# Substitutions in an antibody Fv against PM0519

The starting design was an antibody Fv modelled against the UPF0339 protein PM0519 from Pasteurella multocida.

Target: MALGWYELKLAKDGQFMFNLKAANSQVILTSELYRSRSAAENGIASVQKNGLDEKNFEVRVAKNDKPYFVLKAKNHQEIGRSQYYSSSVSAKKGIVSVTKNAASTVIKDLTNEA

Starting design: VH: EVQLVQSGAEVKKPGESLKISCKGSGYTFTDYSIGWVRQMPGKGLEWMGDINPKVSYAYYSEKFKVQVTISADKSISTAYLQWSSLKASDTAMYYCARLDNREGYYYDYWGQGTLVTVSS VL: DIVMTQTPLSLSVTPGQPASISCRSSQSLLSDDGRTYLHWYLQKPGQSPQLLIYEASKRFEGVPDRFSGSGSGTDFTLKISRVEAEDVGVYYCMQTLESPFTFGQGTKVEIK

Predicted complex (target, then binder):
Amino acid sequence: MALGWYELKLAKDGQFMFNLKAANSQVILTSELYRSRSAAENGIASVQKNGLDEKNFEVRVAKNDKPYFVLKAKNHQEIGRSQYYSSSVSAKKGIVSVTKNAASTVIKDLTNEA
Amino acid sequence: EVQLVQSGAEVKKPGESLKISCKGSGYTFTDYSIGWVRQMPGKGLEWMGDINPKVSYAYYSEKFKVQVTISADKSISTAYLQWSSLKASDTAMYYCARLDNREGYYYDYWGQGTLVTVSS
Amino acid sequence: DIVMTQTPLSLSVTPGQPASISCRSSQSLLSDDGRTYLHWYLQKPGQSPQLLIYEASKRFEGVPDRFSGSGSGTDFTLKISRVEAEDVGVYYCMQTLESPFTFGQGTKVEIK
């Protein structure tokens, strides 16, 4: 049951972004920054579609040697990225979490909350 | 102002290596990808690939994947296109271009081009 | 690969008259994110390509309003309402819906 939800937010520089959260409220995917609300909303739609298929994810290793993953569109645009994980196994579990939650149609608009 | 400045024209012989550069300025270099486009003499435009300098990850057209290496050095805001062994058929103009992925996905600003001539 | 087909490949226009260039893609360029990944470029003689229109119909900053883009799905049009001498060059459509990104063959626009 318990699907997660998307949170549409303003970053500190006034640009738009979103997070996908699992049902336990953990952020499992964070978007890029967008210059407009409509661009961020299109990004959510892209995650809802592309985030269902593990083939669209790529595990990478950051400078701090910790794995993370990105979700990509067919044009290799990076739609979102994960937190850093302690292992590639944990990162892969995070991918599975995104695939289970991406279909959520629940979007919480936090851009007006000060 | 956004500028992409490419290295100068090159005259080479077959079998030689080459690395050409594209330096970005007037924007945060790691916020945008840099693509490479080939234009053979008298011909149209061909996408070769692009690189995301934030994560140093390059994507290639299958046609060019084994022929060139695309790289970047974000500490000096520079992307590179390189060949390990040039062929006469590599004679072309090579453009770099900045990929705007913040409001869509398109190349907005272009370098001035680097003419590469490969002849015996 | 998505094939981009431009017509005509060459166009000779009397100054002040309109011009229209067609671009057809082998598959729809409408993405699941609701955007259409079709862009138009002009390469003036001896110059780099420059962006005119992005996402089928959006004019890039600094581009004169005599340039307009339209179309959806697989069929797209670039229009120049009144051709001027500085509009000569080769016009390309380009898709960035999926890798590899592809250009049309180009349409050479000349003044007669």

Residues are numbered sequentially along each chain, without an antibody numbering scheme. Both antibody chains gathered around the target loop from Lys74 to Gln77. CDR-H3 also reached target Arg35 and Ser36, CDR-H2 covered strand residues Glu58 and Arg60, and CDR-L1 lay along a target helix.

All structures were predicted, and each outcome came from comparing computed interfaces rather than from measurement.

## Trial 1: heavy-chain Y105K

Y105K in CDR-H3 was predicted to leave binding about the same and was not kept. Lysine preserved the tyrosine's contacts with target Asn75, including a hydrogen bond to its backbone, but lost those with His76 and Gln77. The aromatic ring appeared dispensable.

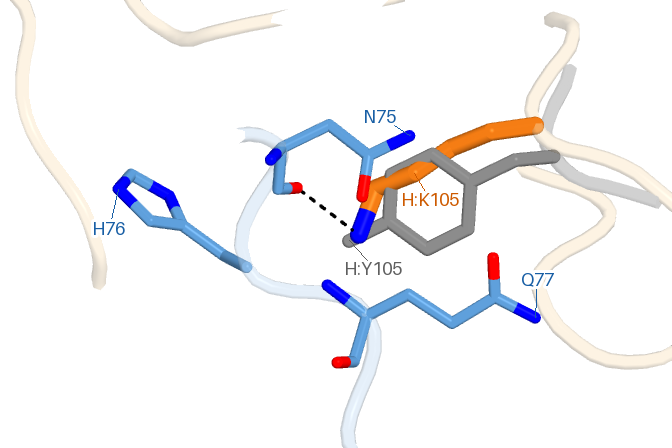
Heavy-chain Y105K, with the old side chain in gray, the new one in orange, and target Asn75, His76 and Gln77 in blue. These views use one predicted model apiece and draw its polar contacts as dashes; the discussion ignores those that don't recur across predictions.

## Trial 2: heavy-chain D50N

D50N in CDR-H2 was predicted to diminish binding and was dropped. Aspartate had hydrogen-bonded to target His76, and its charge may suit histidine better than a neutral amide does. The variant could not be placed reliably, so this explanation remained tentative.

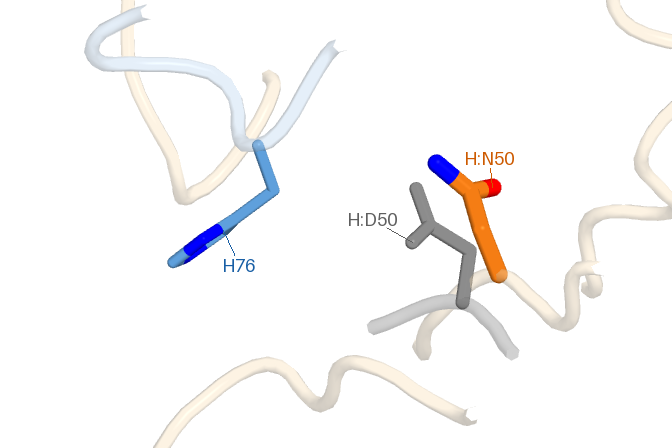
Heavy-chain D50N with target His76.

## Trial 3: light-chain D32E

With D32E in CDR-L1, predicted binding hardly changed, and aspartate stayed. Both acids rested against Lys49 on the target helix. Salt bridges appeared elsewhere, to target Glu32 and Lys74, without evident benefit.

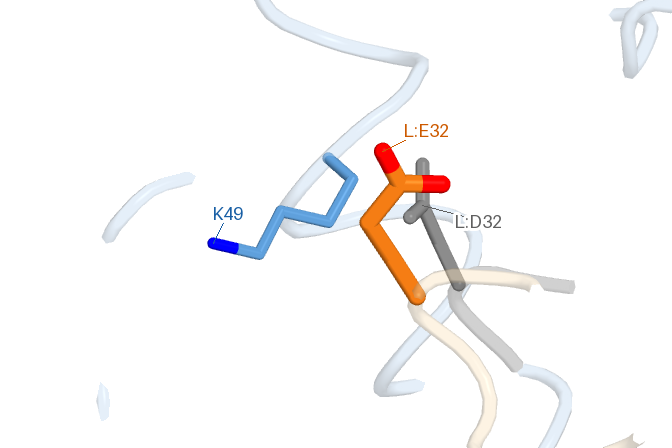
Light-chain D32E with target Lys49.

## Trial 4: heavy-chain G104T/light-chain S99Q

Combining G104T in CDR-H3 with S99Q in CDR-L3 was predicted to destabilize the complex, and neither was kept. The glycine had grazed target Gln77, while the serine had shared a backbone hydrogen bond with target Lys74. Larger side chains may have crowded these loops, but no dependable arrangement emerged, and neither substitution could be blamed alone.

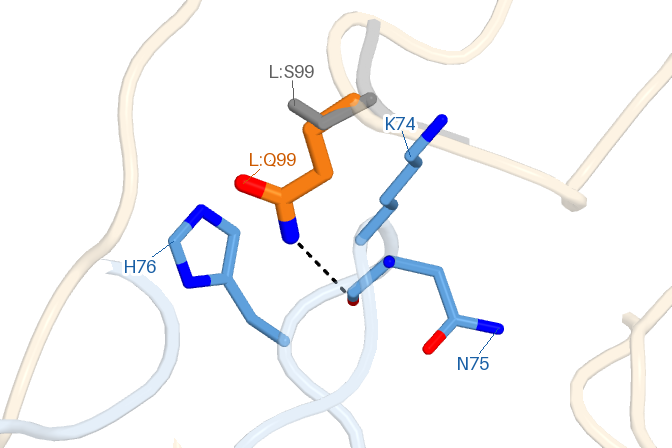
Light-chain S99Q with target Lys74, Asn75 and His76.

## Trial 5: light-chain E98Q

The CDR-L3 variant E98Q was predicted to bind about as well as the start, which remained the running best. Glutamine lay against target Lys74 as glutamate had, suggesting that the negative charge contributed little here.

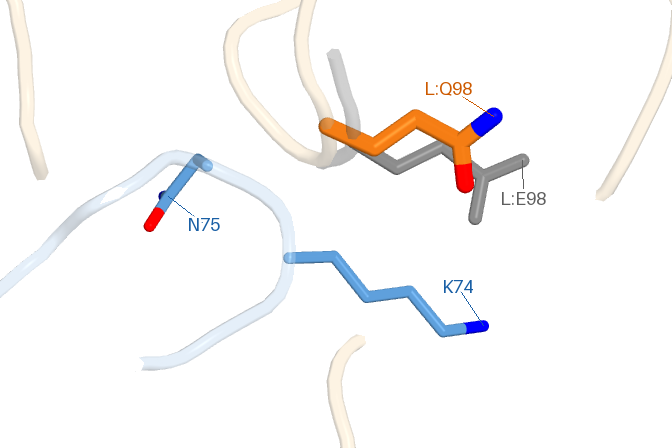
Light-chain E98Q with target Lys74 and Asn75.

## Trial 6: light-chain L97F

L97F in CDR-L3 was predicted to make little difference to binding and was set aside. Leucine and phenylalanine both merely brushed target Lys74 and Asn75, so the ring apparently found no useful extra surface.

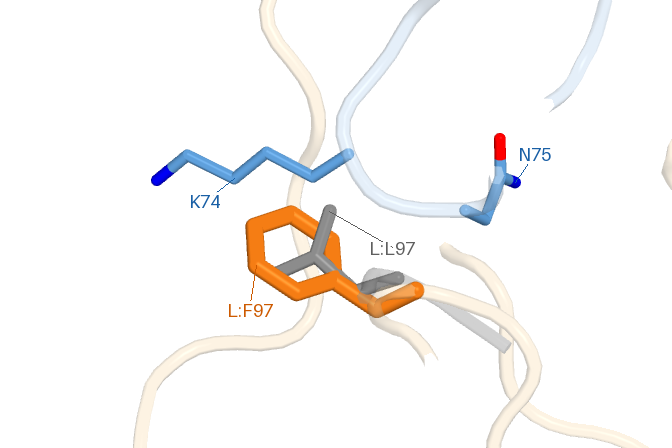
Light-chain L97F with target Lys74 and Asn75.

## Trial 7: heavy-chain N101R/light-chain L97V

Together, N101R in CDR-H3 and L97V in CDR-L3 were predicted to boost binding, giving a new running best. The asparagine had only skimmed target Gln77, whereas arginine hydrogen-bonded to it through its own backbone. Valine, like leucine, scarcely met the target. Heavy-chain Trp47 and Asp50 lost contact with target His76. The new bond may have helped, but neither substitution was tested alone.

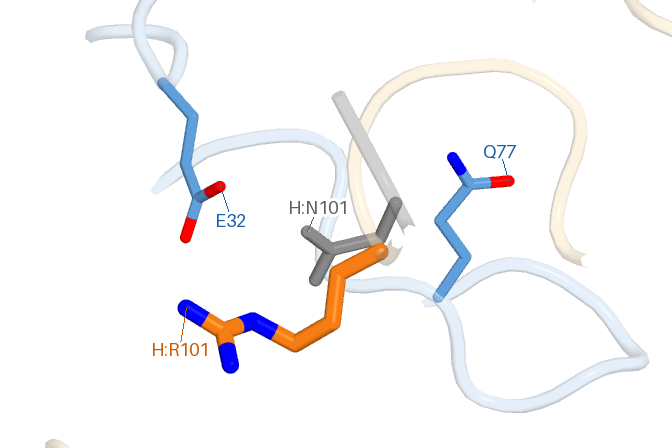
Heavy-chain N101R with target Glu32 and Gln77.

## Trial 8: light-chain Y37F

Y37F in CDR-L1 was predicted to stabilize the complex slightly and was carried forward. Tyrosine had lightly touched target Asn75 and Gln77; phenylalanine grazed only Asn75. Heavy-chain Trp47 and Asp50 regained their contacts with target His76, so removing the hydroxyl may have let that loop settle differently.

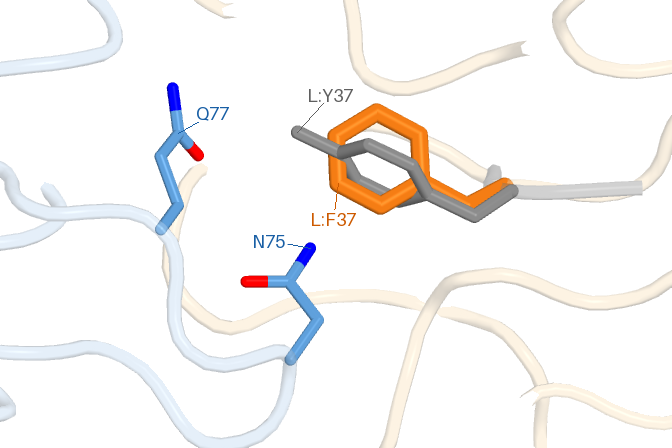
Light-chain Y37F with target Asn75 and Gln77.

## Trial 9: heavy-chain S33M

With S33M in CDR-H1, the design was predicted to bind slightly better and became the running best. Serine had made no consistent contact, while the longer methionine just reached target His76. Heavy-chain Glu103 also traded a hydrogen bond to target Ser36 for packing against Tyr34 and Ala39, leaving the source of the gain unclear.

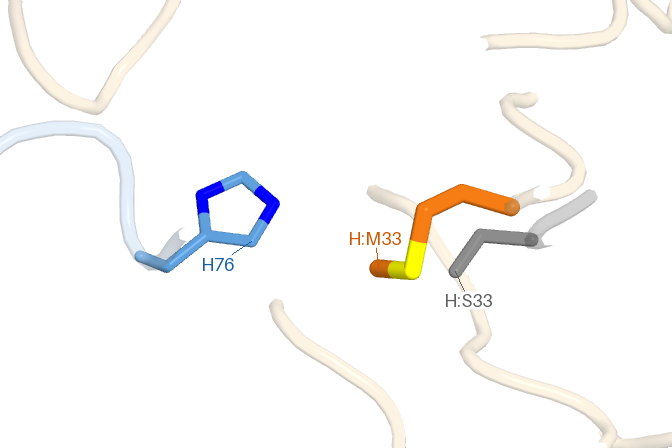
Heavy-chain S33M with target His76.

## Trial 10: light-chain T96Y

T96Y in CDR-L3 was predicted to diminish binding, so threonine stayed. Tyrosine kept the backbone hydrogen bond to target Asn75 and added packing there. Although other contacts formed too, the heavy chain lost some with target His76 and Arg60. The bulky ring may have shifted the wider interface.

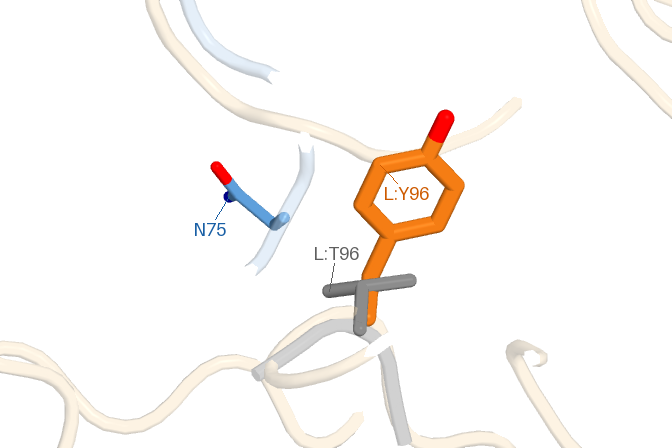
Light-chain T96Y with target Asn75.

## Trial 11: heavy-chain Y59T

Y59T in CDR-H2 was predicted to boost binding slightly and was retained. Tyrosine had hydrogen-bonded to target Arg60 and Glu78 and leaned on Lys72 and His76. Threonine kept only the His76 contact. However, light-chain Ser99 gained a hydrogen bond to that histidine, and heavy-chain Glu103 recovered its bond to target Ser36. A smaller residue may have eased the fit elsewhere.

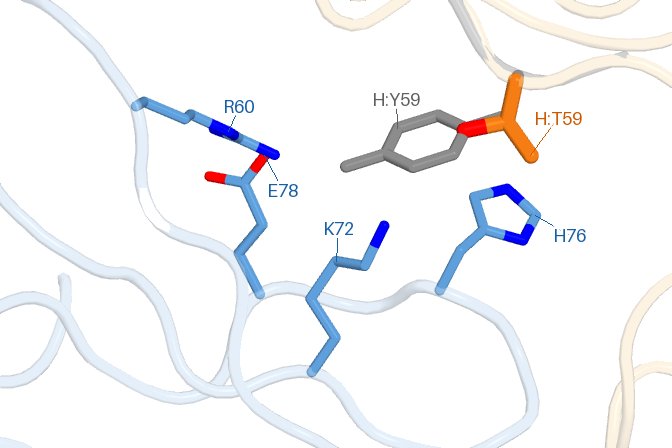
Heavy-chain Y59T with target Arg60, Lys72, His76 and Glu78.

## Trial 12: heavy-chain R102W

The CDR-H3 variant R102W was predicted to bind far worse and was discarded. Arginine had stretched along target Glu32, Leu33 and Tyr34, hydrogen-bonding to the Leu33 backbone. Tryptophan removed a positive charge near target Arg35 and still lay against the loop, but lost that bond and the Glu32 contact. Heavy-chain Glu103 also let go of target Arg35. Arginine's flexible, polar reach probably outweighed any repulsion.

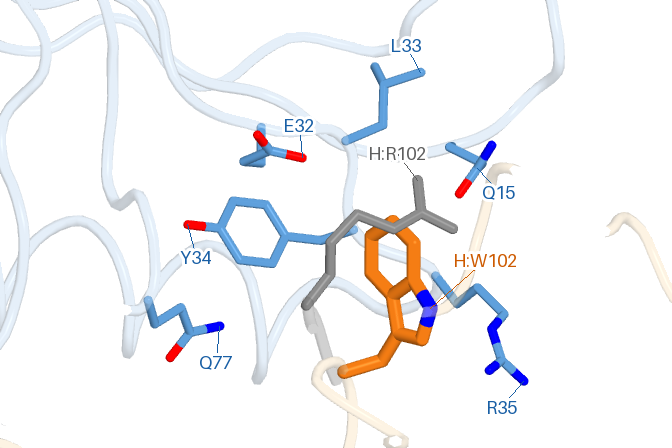
Heavy-chain R102W with target Glu32, Leu33, Tyr34 and Arg35.

## Trial 13: heavy-chain Y57K

Y57K in CDR-H2 was predicted to stabilize the complex and joined the running best. Tyrosine had hydrogen-bonded to target Glu58, whereas lysine formed a salt bridge with it. Both rested against target Arg60. Attraction to the acid apparently exceeded the cost of approaching another positive charge.

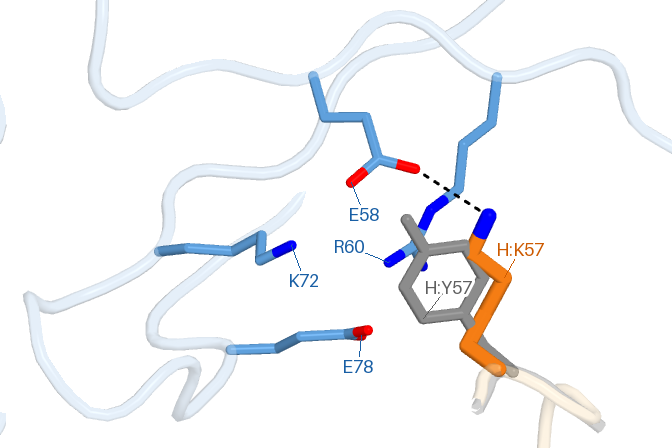
Heavy-chain Y57K with target Glu58 and Arg60.

## Trial 14: light-chain V97A

V97A in CDR-L3 left predicted binding essentially unchanged, and valine stayed. Both residues only skimmed target Lys74 and Asn75. Together with the neutral L97F result, this suggested that side-chain size mattered little here.

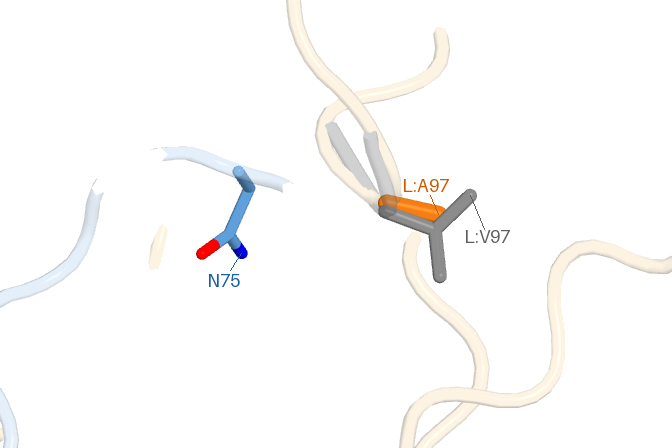
Light-chain V97A with target Asn75.

## The final design

The overall best design, from trial 13, carried heavy-chain S33M/Y57K/Y59T/N101R and light-chain Y37F/L97V. It was predicted to bind far better than the start, with moderate confidence in the modelled interface.

Final design: VH: EVQLVQSGAEVKKPGESLKISCKGSGYTFTDYMIGWVRQMPGKGLEWMGDINPKVSKATYSEKFKVQVTISADKSISTAYLQWSSLKASDTAMYYCARLDRREGYYYDYWGQGTLVTVSS VL: DIVMTQTPLSLSVTPGQPASISCRSSQSLLSDDGRTFLHWYLQKPGQSPQLLIYEASKRFEGVPDRFSGSGSGTDFTLKISRVEAEDVGVYYCMQTVESPFTFGQGTKVEIK

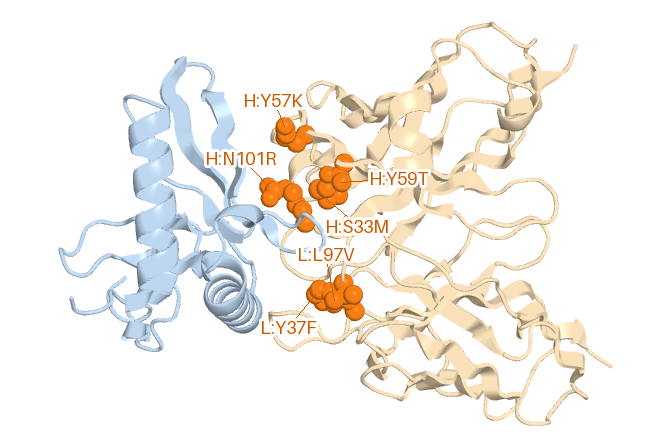
The whole final complex, with the target in pale blue, the binder in pale orange and side chains that differ from the start as orange spheres.

## What this target wants from a binder

The predictions favored long, positive side chains near the target's acids. In the final model, heavy-chain Lys57 paired with target Glu58, and heavy-chain Lys54 and Arg101 with target Glu32. Heavy-chain Arg102 bonded to the target's Leu33 backbone, while the neighboring acids Asp100 and Glu103 engaged target Arg35.

Around target His76, the predictions favored aspartate at heavy-chain position 50 and, more mildly, methionine at 33 and compact threonine at 59. Light-chain Thr96 and Ser99 held the same loop with backbone hydrogen bonds, supported by aromatic packing from heavy-chain Trp47 and light-chain Phe101. Phenylalanine was slightly preferred at light-chain position 37.

Heavy-chain position 105 and light-chain positions 32, 97 and 98 tolerated the alternatives tried. The predictions argued against heavy-chain D50N, a bulky ring at light-chain position 96, the heavy-chain G104T/light-chain S99Q pair and, most strongly, tryptophan in place of heavy-chain Arg102.